The target is barrier to autointegration factor from Strongyloides papillosus.

Target sequence: MSPTKKFQNFTERPMGDKKVKAIPGVGNVLSKKFRDGGIVKAFQLYGMYLFMGKDDNEFKEWLKSQFHVDAVNIDQITESISEYARRHK

Starting minibinder sequence: SDEDDDDDDDDDDDDDDDDVSLEEIEEDFANQLKMVERRAEELLRRALESSGGSSEDIERVIEKVARRVRDFKKENSEMKREIKEEKKEKKAKS

Structure prediction before any mutation:
Amino acid sequence: MSPTKKFQNFTERPMGDKKVKAIPGVGNVLSKKFRDGGIVKAFQLYGMYLFMGKDDNEFKEWLKSQFHVDAVNIDQITESISEYARRHK
Amino acid sequence: SDEDDDDDDDDDDDDDDDDVSLEEIEEDFANQLKMVERRAEELLRRALESSGGSSEDIERVIEKVARRVRDFKKENSEMKREIKEEKKEKKAKS
């Protein structure tokens, strides 16, 4: 399965202070939802993932309950963040 | 009906990382800590609701959450230092 260019860009480079929209699975609509909830930078989502002990299921449940993210986007975001965590430990 | 966030390929309009100040980075990390604290409180509330008041179960969740907060603060502090160092280097070169 070929990864998208966005997925490659996100997982291969340091996250830095990129906006949350840089994460695969986050478009304009979801970016606004995150911003309204206080999440403007990608590292803020990554920090929540780390806080949850890199537990994919806990992270997915949080995304769904806090921001009502659809399952397809939840899967994309979680896959991108978990792969980033594996590559940049 | 929520497939509006379809980004199959290239997303090239993210110039949002322009000249971000060190003060803004500090605020973003402070907001991140607030989010962690809010989630930690929620986890503790859930443990109280589900445990029926078992003090041993509640203490276990408190310890787990406290360890997570400590580990997060340590890693968060290191990440903040790295980002600030990168910003100082880029500023000195430009």

All structures and outcomes described here are computed predictions, and none has been measured in an experiment.

## Round 1: F29W

F29W is predicted to weaken binding. In the starting design, Phe29 on the binder's first helix rests against target Phe43. With tryptophan there is no reliable bound structure, so poor fit of the larger ring is only a possible explanation. The starting design remains the reference, the best design so far.

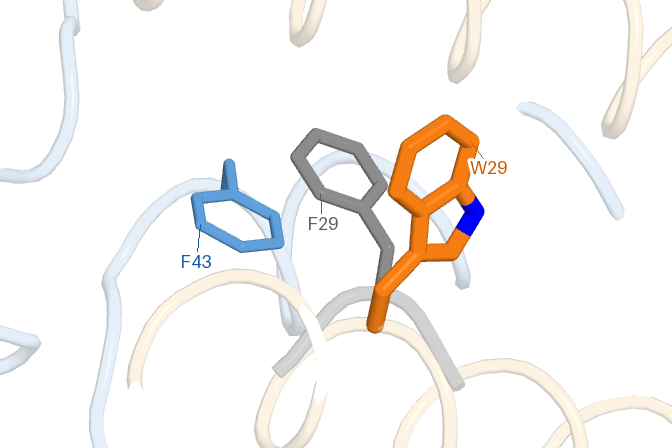
F29W beside target Phe43, with the old side chain in gray, the new one in orange and the target in blue. Dashes in these pictures mark polar contacts in a single prediction; only those that persist from model to model count as bonds in the text.

## Round 2: D13A and F29H

With D13A and F29H, the binder is predicted to bind the target less tightly. Alanine cannot make the salt bridge from binder loop residue Asp13 to target Lys21, and histidine offers target Phe43 a smaller, more polar ring. Either could matter, but the modelled complex is too uncertain to interpret. Both are dropped.

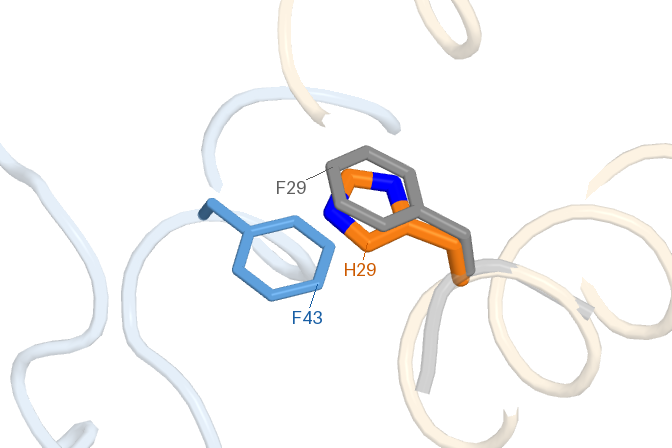
F29H beside target Phe43.

## Round 3: D17L and E27Q

When you put D17L and E27Q into the binder, predicted affinity roughly holds. Binder loop residue Asp17 only grazes target Asp17 and Lys19, and leucine finds no lasting partner. Position 27, on the first helix, has none before or after. Binder Arg68 and Val69 lose contacts at little apparent cost, and the reference stands.

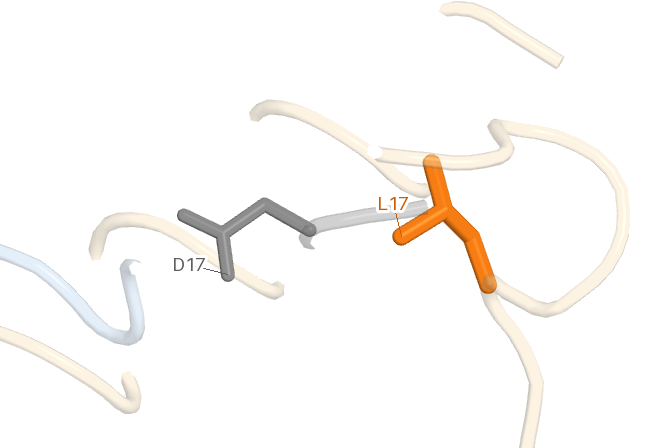
D17L, with the old binder overlaid on the new pose and no target residue near enough to draw.

## Round 4: Q32L

Q32L greatly improves predicted binding. Gln32, on the binder's first helix, lies against target Gln44 and hydrogen-bonds to its backbone. Leucine gives up that bond but extends the packing to target Gly47 and Met48, suggesting that this patch rewards nonpolar coverage more than a polar bond.

The gain comes even though binder Arg68 loses its hydrogen bond to the target's Met52 backbone and binder Met79 leaves target Phe43. This design becomes the reference.

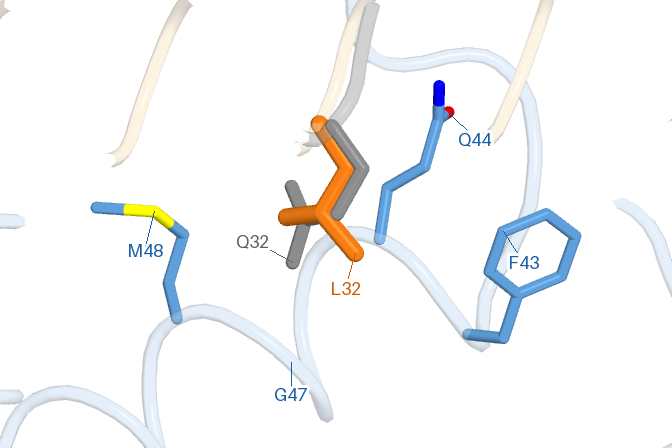
Q32L among target Phe43, Gln44, Gly47 and Met48.

## Round 5: D6F and F29V

With D6F and F29V, the binder is expected to bind less tightly. Loop position 6, previously without a stable partner, now just brushes target Gly27. Binder Val29 still meets target Phe43, but binder Leu32 and Met79 also move against that ring, and Met79 leaves target Tyr46. Valine may be too small to preserve the local packing, though D6F could contribute. Neither is kept.

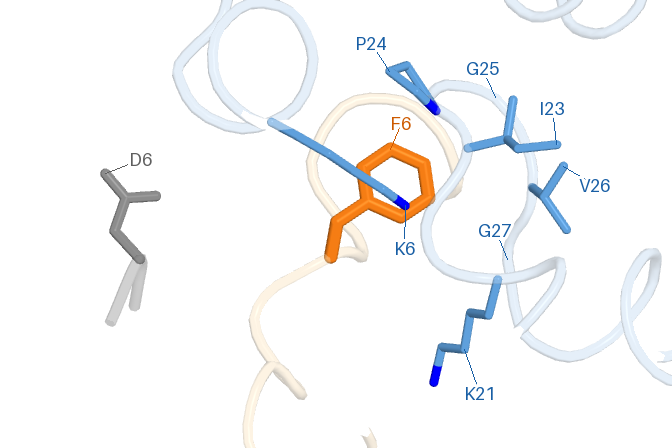
D6F near target Lys6, Lys21 and Ile23 through Gly27, with the old binder overlaid on the new pose.

## Round 6: E24W and R39Q

When you put E24W and R39Q into the binder's first helix, computed affinity falls. Trp24 loses the salt bridge that Glu24 makes to target Lys41. Binder Gln39 still touches target Met48 and Phe51, but trades Trp62 for Met52 and lacks arginine's salt bridge to target Glu58. Lost charge pairing at either site is a plausible cause, and the reference stays.

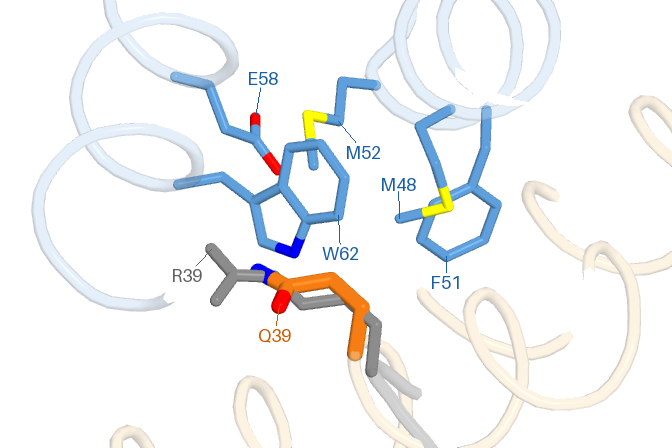
R39Q among target Met48, Phe51, Met52, Glu58 and Trp62.

## Round 7: D11Y and K87Y

Together, D11Y and K87Y improve predicted binding. In the binder's loop, Tyr11 skims target Lys21 and Ala22, where aspartate has no steady partner. On the second helix, position 87 only grazes target Asp17 with either side chain.

The binder also shifts, and its Lys90 gains a salt bridge to target Asp17. The benefit may therefore be indirect, and neither tyrosine can be credited alone. Both enter the reference.

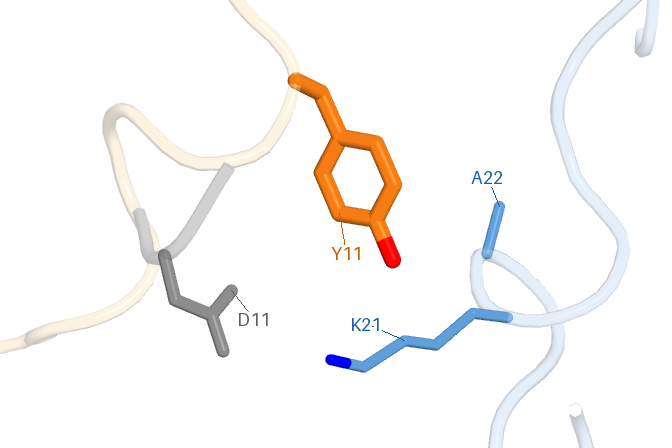
D11Y near target Lys21 and Ala22, with the old binder overlaid on the new pose.

## Round 8: F72M and K90R

With F72M and K90R, both on the second helix, the modelled binder binds less tightly. Binder Phe72 covers target Gly47 and Phe51, whereas methionine reaches only Phe51, and binder Leu43 loses its contact with that ring. Arg90 preserves the binder's salt bridge to target Asp17, making F72M the likelier cause: a flat ring can cover the backbone that glycine leaves exposed. Both are discarded.

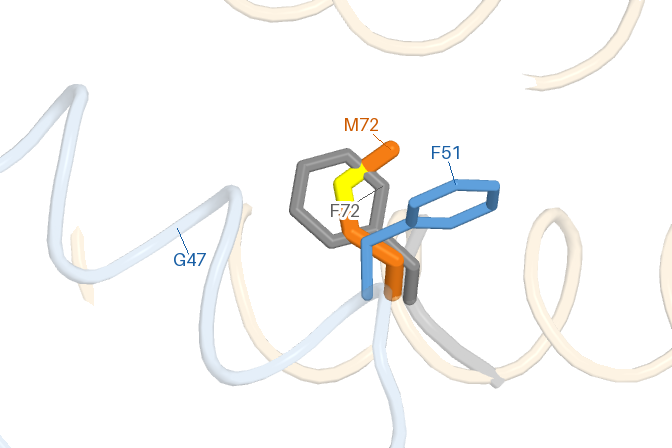
F72M beside target Gly47 and Phe51.

## Round 9: F29H and E75A

When you put F29H and E75A into the binder, predicted affinity falls. His29 stays against target Phe43, but shortening Glu75 on the second helix removes its contact with target Leu50. Target Asp17 also loses its salt bridge to binder Lys90 and sits near the like-charged binder Asp28. These possible costs cannot be separated here, and the reference is unchanged.

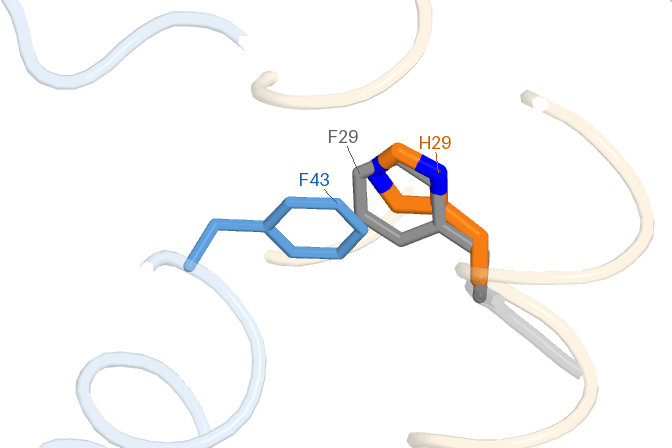
F29H next to target Phe43.

## Round 10: V20S and V69M

V20S and V69M jointly improve modelled binding. Val20, in the binder's loop, hardly reaches target Asp17 and Lys41, while serine hydrogen-bonds to both. A small hydroxyl side chain plausibly suits these charged neighbors better.

On the second helix, Met69 touches target Phe51 more lightly than valine does. Binder Leu43 also leaves that ring, and binder Arg68 moves its hydrogen bond from the backbone of target Phe51 to that of Met52. Serine offers the simpler explanation, but neither change is isolated. Both join the reference.

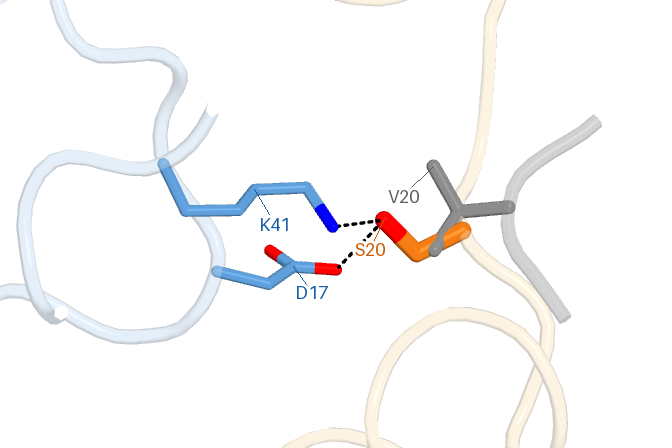
V20S beside target Asp17 and Lys41.

## Round 11: D9E and F29H

With D9E and F29H, the binder is predicted to hold the target less tightly. Loop position 9 gains only a faint contact with target Lys6. Binder His29 scarcely meets target Phe43, and binder Lys90 loses its salt bridge. Closer packing of binder Tyr11 on target Lys21 and Ala22 apparently fails to compensate, and neither change is kept.

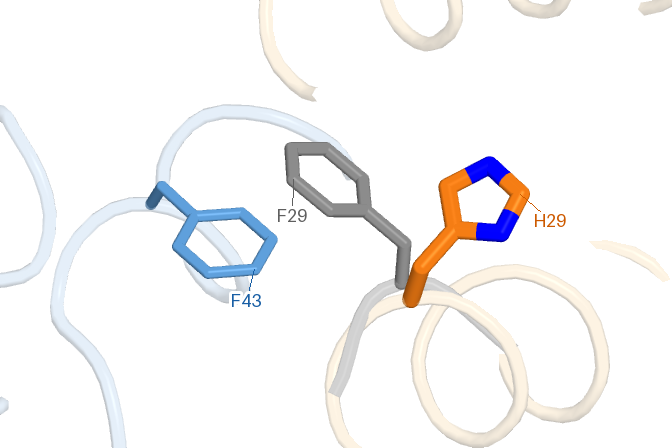
F29H and target Phe43.

## Round 12: D18S and F29H

When you put D18S and F29H into the binder, computed affinity drops. Loop position 18 loses a marginal contact with target Lys19, while binder His29 still rests on target Phe43. The contacts do not explain the decline, but every pair containing F29H has fared worse, suggesting that a polar ring is a poor substitute here. The reference stands.

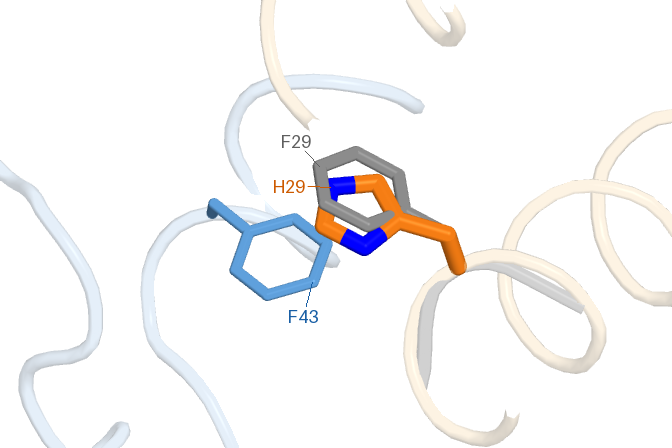
F29H alongside target Phe43.

## Round 13: F29Y and F72Y

F29Y and F72Y together greatly weaken predicted binding. The binder's rings keep their partners: target Phe43 for Tyr29, and target Gly47 and Phe51 for Tyr72. No lost contact accounts for the result. One or both added hydroxyls may be shielded from water without a hydrogen bond in return. Both phenylalanines stay.

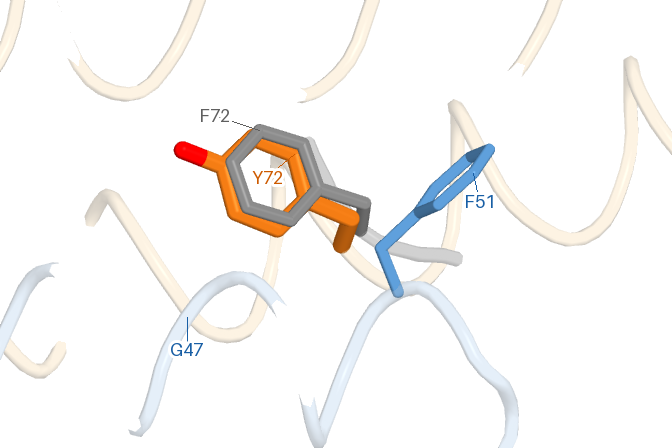
F72Y beside target Gly47 and Phe51.

## Round 14: M35R and R39Y

With M35R and R39Y on its first helix, the binder is expected to bind about as tightly. Arg35 keeps methionine's contacts with target Ile39 and Met48, reaches Trp62 and hydrogen-bonds to the target's Gly37 backbone.

Binder Tyr39 covers the same nonpolar patch as arginine, but exchanges salt bridges to target Glu58 and Glu61 for packing and a hydrogen bond with Glu58. Binder Arg46 also loses its bridge to Glu61. Gains and losses may cancel, and the reference stays.

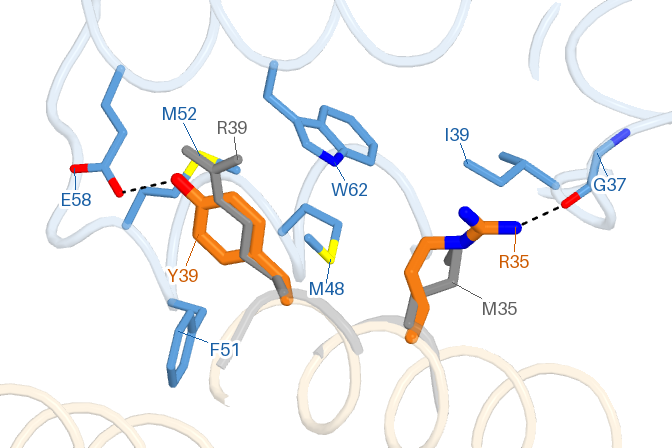
M35R and R39Y among target Gly37, Ile39, Met48, Phe51, Met52, Glu58 and Trp62.

## Round 15: M35R and I83N

When you put M35R and I83N into the binder, predicted affinity holds about level. Arg35 again adds contacts with target Gly37 and Trp62. On the second helix, Asn83 gains a hydrogen bond to the backbone of target Gly16 but loses isoleucine's contact with target Phe43, and binder Lys90 loses its salt bridge. This looks like another even trade, and it is not adopted.

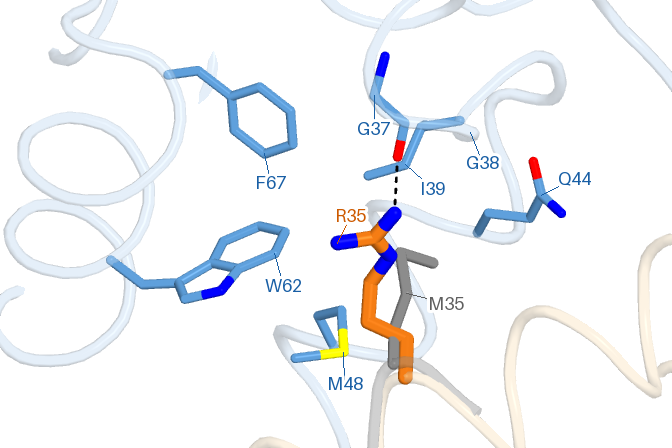
M35R among target residues including Gly37, Ile39, Met48 and Trp62.

## Round 16: D14E and K93A

D14E and K93A have essentially no effect on predicted binding. Neither binder position, 14 in the loop or 93 at the end of the second helix, engages the target consistently before or after. The reference is retained.

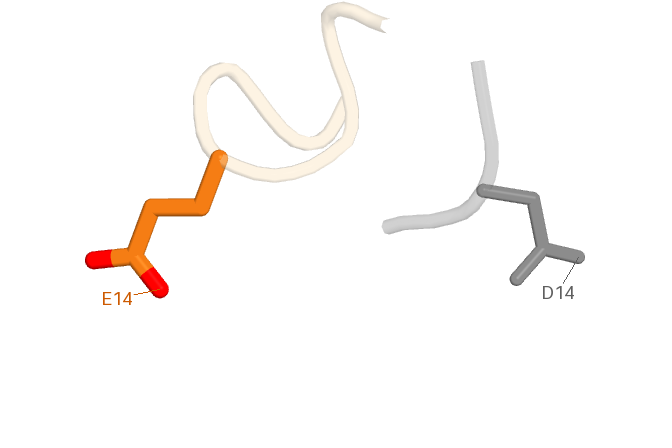
D14E, with the old binder overlaid on the new pose and no target residue near enough to draw.

## Round 17: D4Y and L43V

With D4Y and L43V, the modelled binder binds about as tightly. Loop position 4 swaps glancing contacts with target Gly25, Val29 and Asn73 for packing on target Val72. On the binder's first helix, Val43 loses leucine's light touch on target Phe51 and Glu58. Both sites seem peripheral, and neither change is kept.

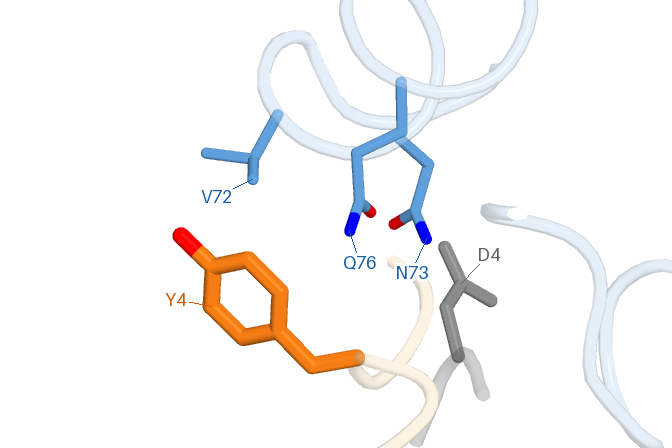
D4Y near target Val72, Asn73 and Gln76, with the old binder overlaid on the new pose.

## Round 18: D18S and E75A

When you put D18S and E75A into the binder, computed affinity roughly holds. Position 18 brushes target Asp17 instead of Lys19, and Ala75 keeps only a trace of the packing on target Leu50. Tolerance of this pair points further toward F29H as the liability in rounds 9 and 12. The reference stands.

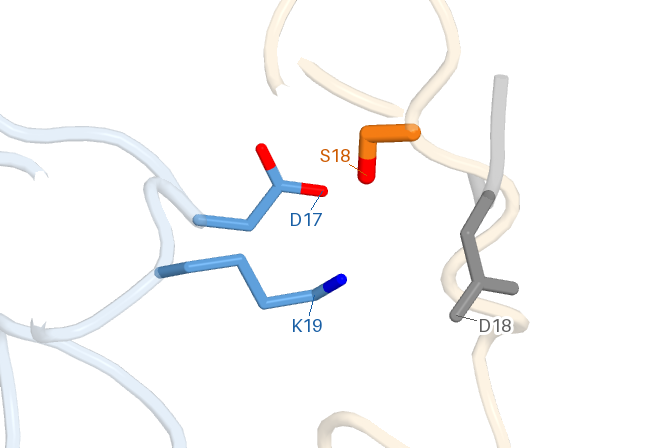
D18S near target Asp17 and Lys19.

## Round 19: D18S and M35P

D18S and M35P sharply weaken predicted binding. Binder Ser18 has no lasting partner, Pro35 keeps target Met48 but loses Ile39, and binder Leu32 comes away from target Gly47. Since D18S is tolerated in round 18, proline is the likelier cause: lacking a backbone amide hydrogen, it may distort the first helix. Both are dropped.

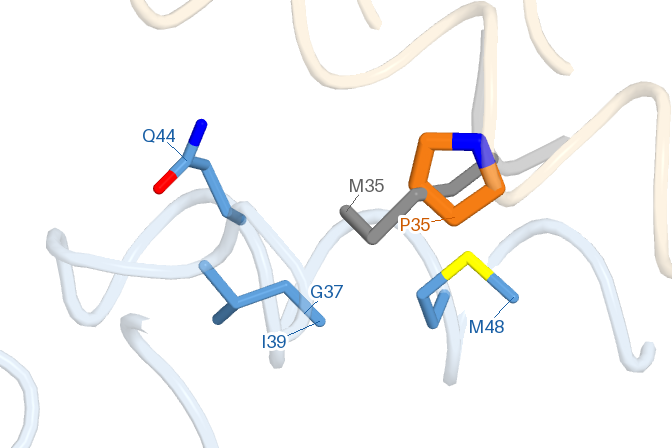
M35P among target Gly37, Ile39, Gln44 and Met48.

## The final design

The best design is the reference from round 10, carrying D11Y, V20S, Q32L, V69M and K87Y. It is predicted to bind far better than the start, with a confidently modelled interface.

Final sequence: SDEDDDDDDDYDDDDDDDDSSLEEIEEDFANLLKMVERRAEELLRRALESSGGSSEDIERVIEKVARRMRDFKKENSEMKREIKEEYKEKKAKS

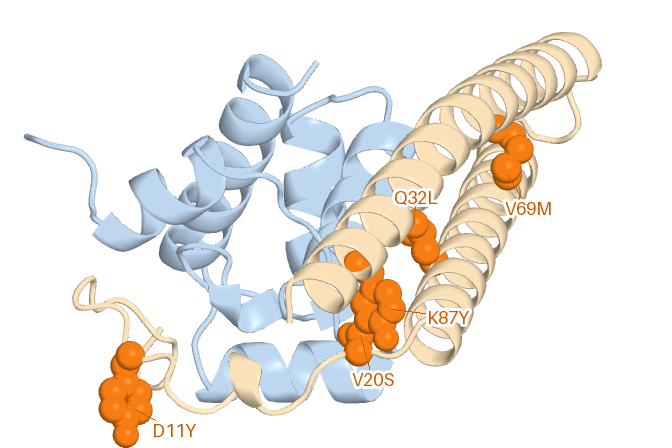
The final complex, with the target pale blue, the binder pale orange and side chains that differ from the start as orange spheres.

## What this target wants

The predictions favor nonpolar coverage of target Phe43, Gly47, Met48 and Phe51. On the binder, leucine at 32 has the clearest support, as the only gain traced to a single change. Phenylalanine is favored at 29, where every replacement tried appears in a worse design, and probably at 72, though that evidence comes from paired changes. Binder Met35, Val36, Met79 and Ile83 extend the packing.

Around this core, the predictions favor complementary polar groups. Binder Arg39 combines packing with salt bridges to target Glu58 and Glu61, supported by binder Arg46 and Arg68. Binder Ser20, Asp28 and Lys90 engage the target's Asp17 and Lys41 patch.

The predictions argue against resizing the binder's rings at 29 and 72 or making them more polar, removing salt bridges without compensating contacts, and placing proline at 35. Extra hydrogen bonds appear to bring little when they cost existing packing or charge pairs.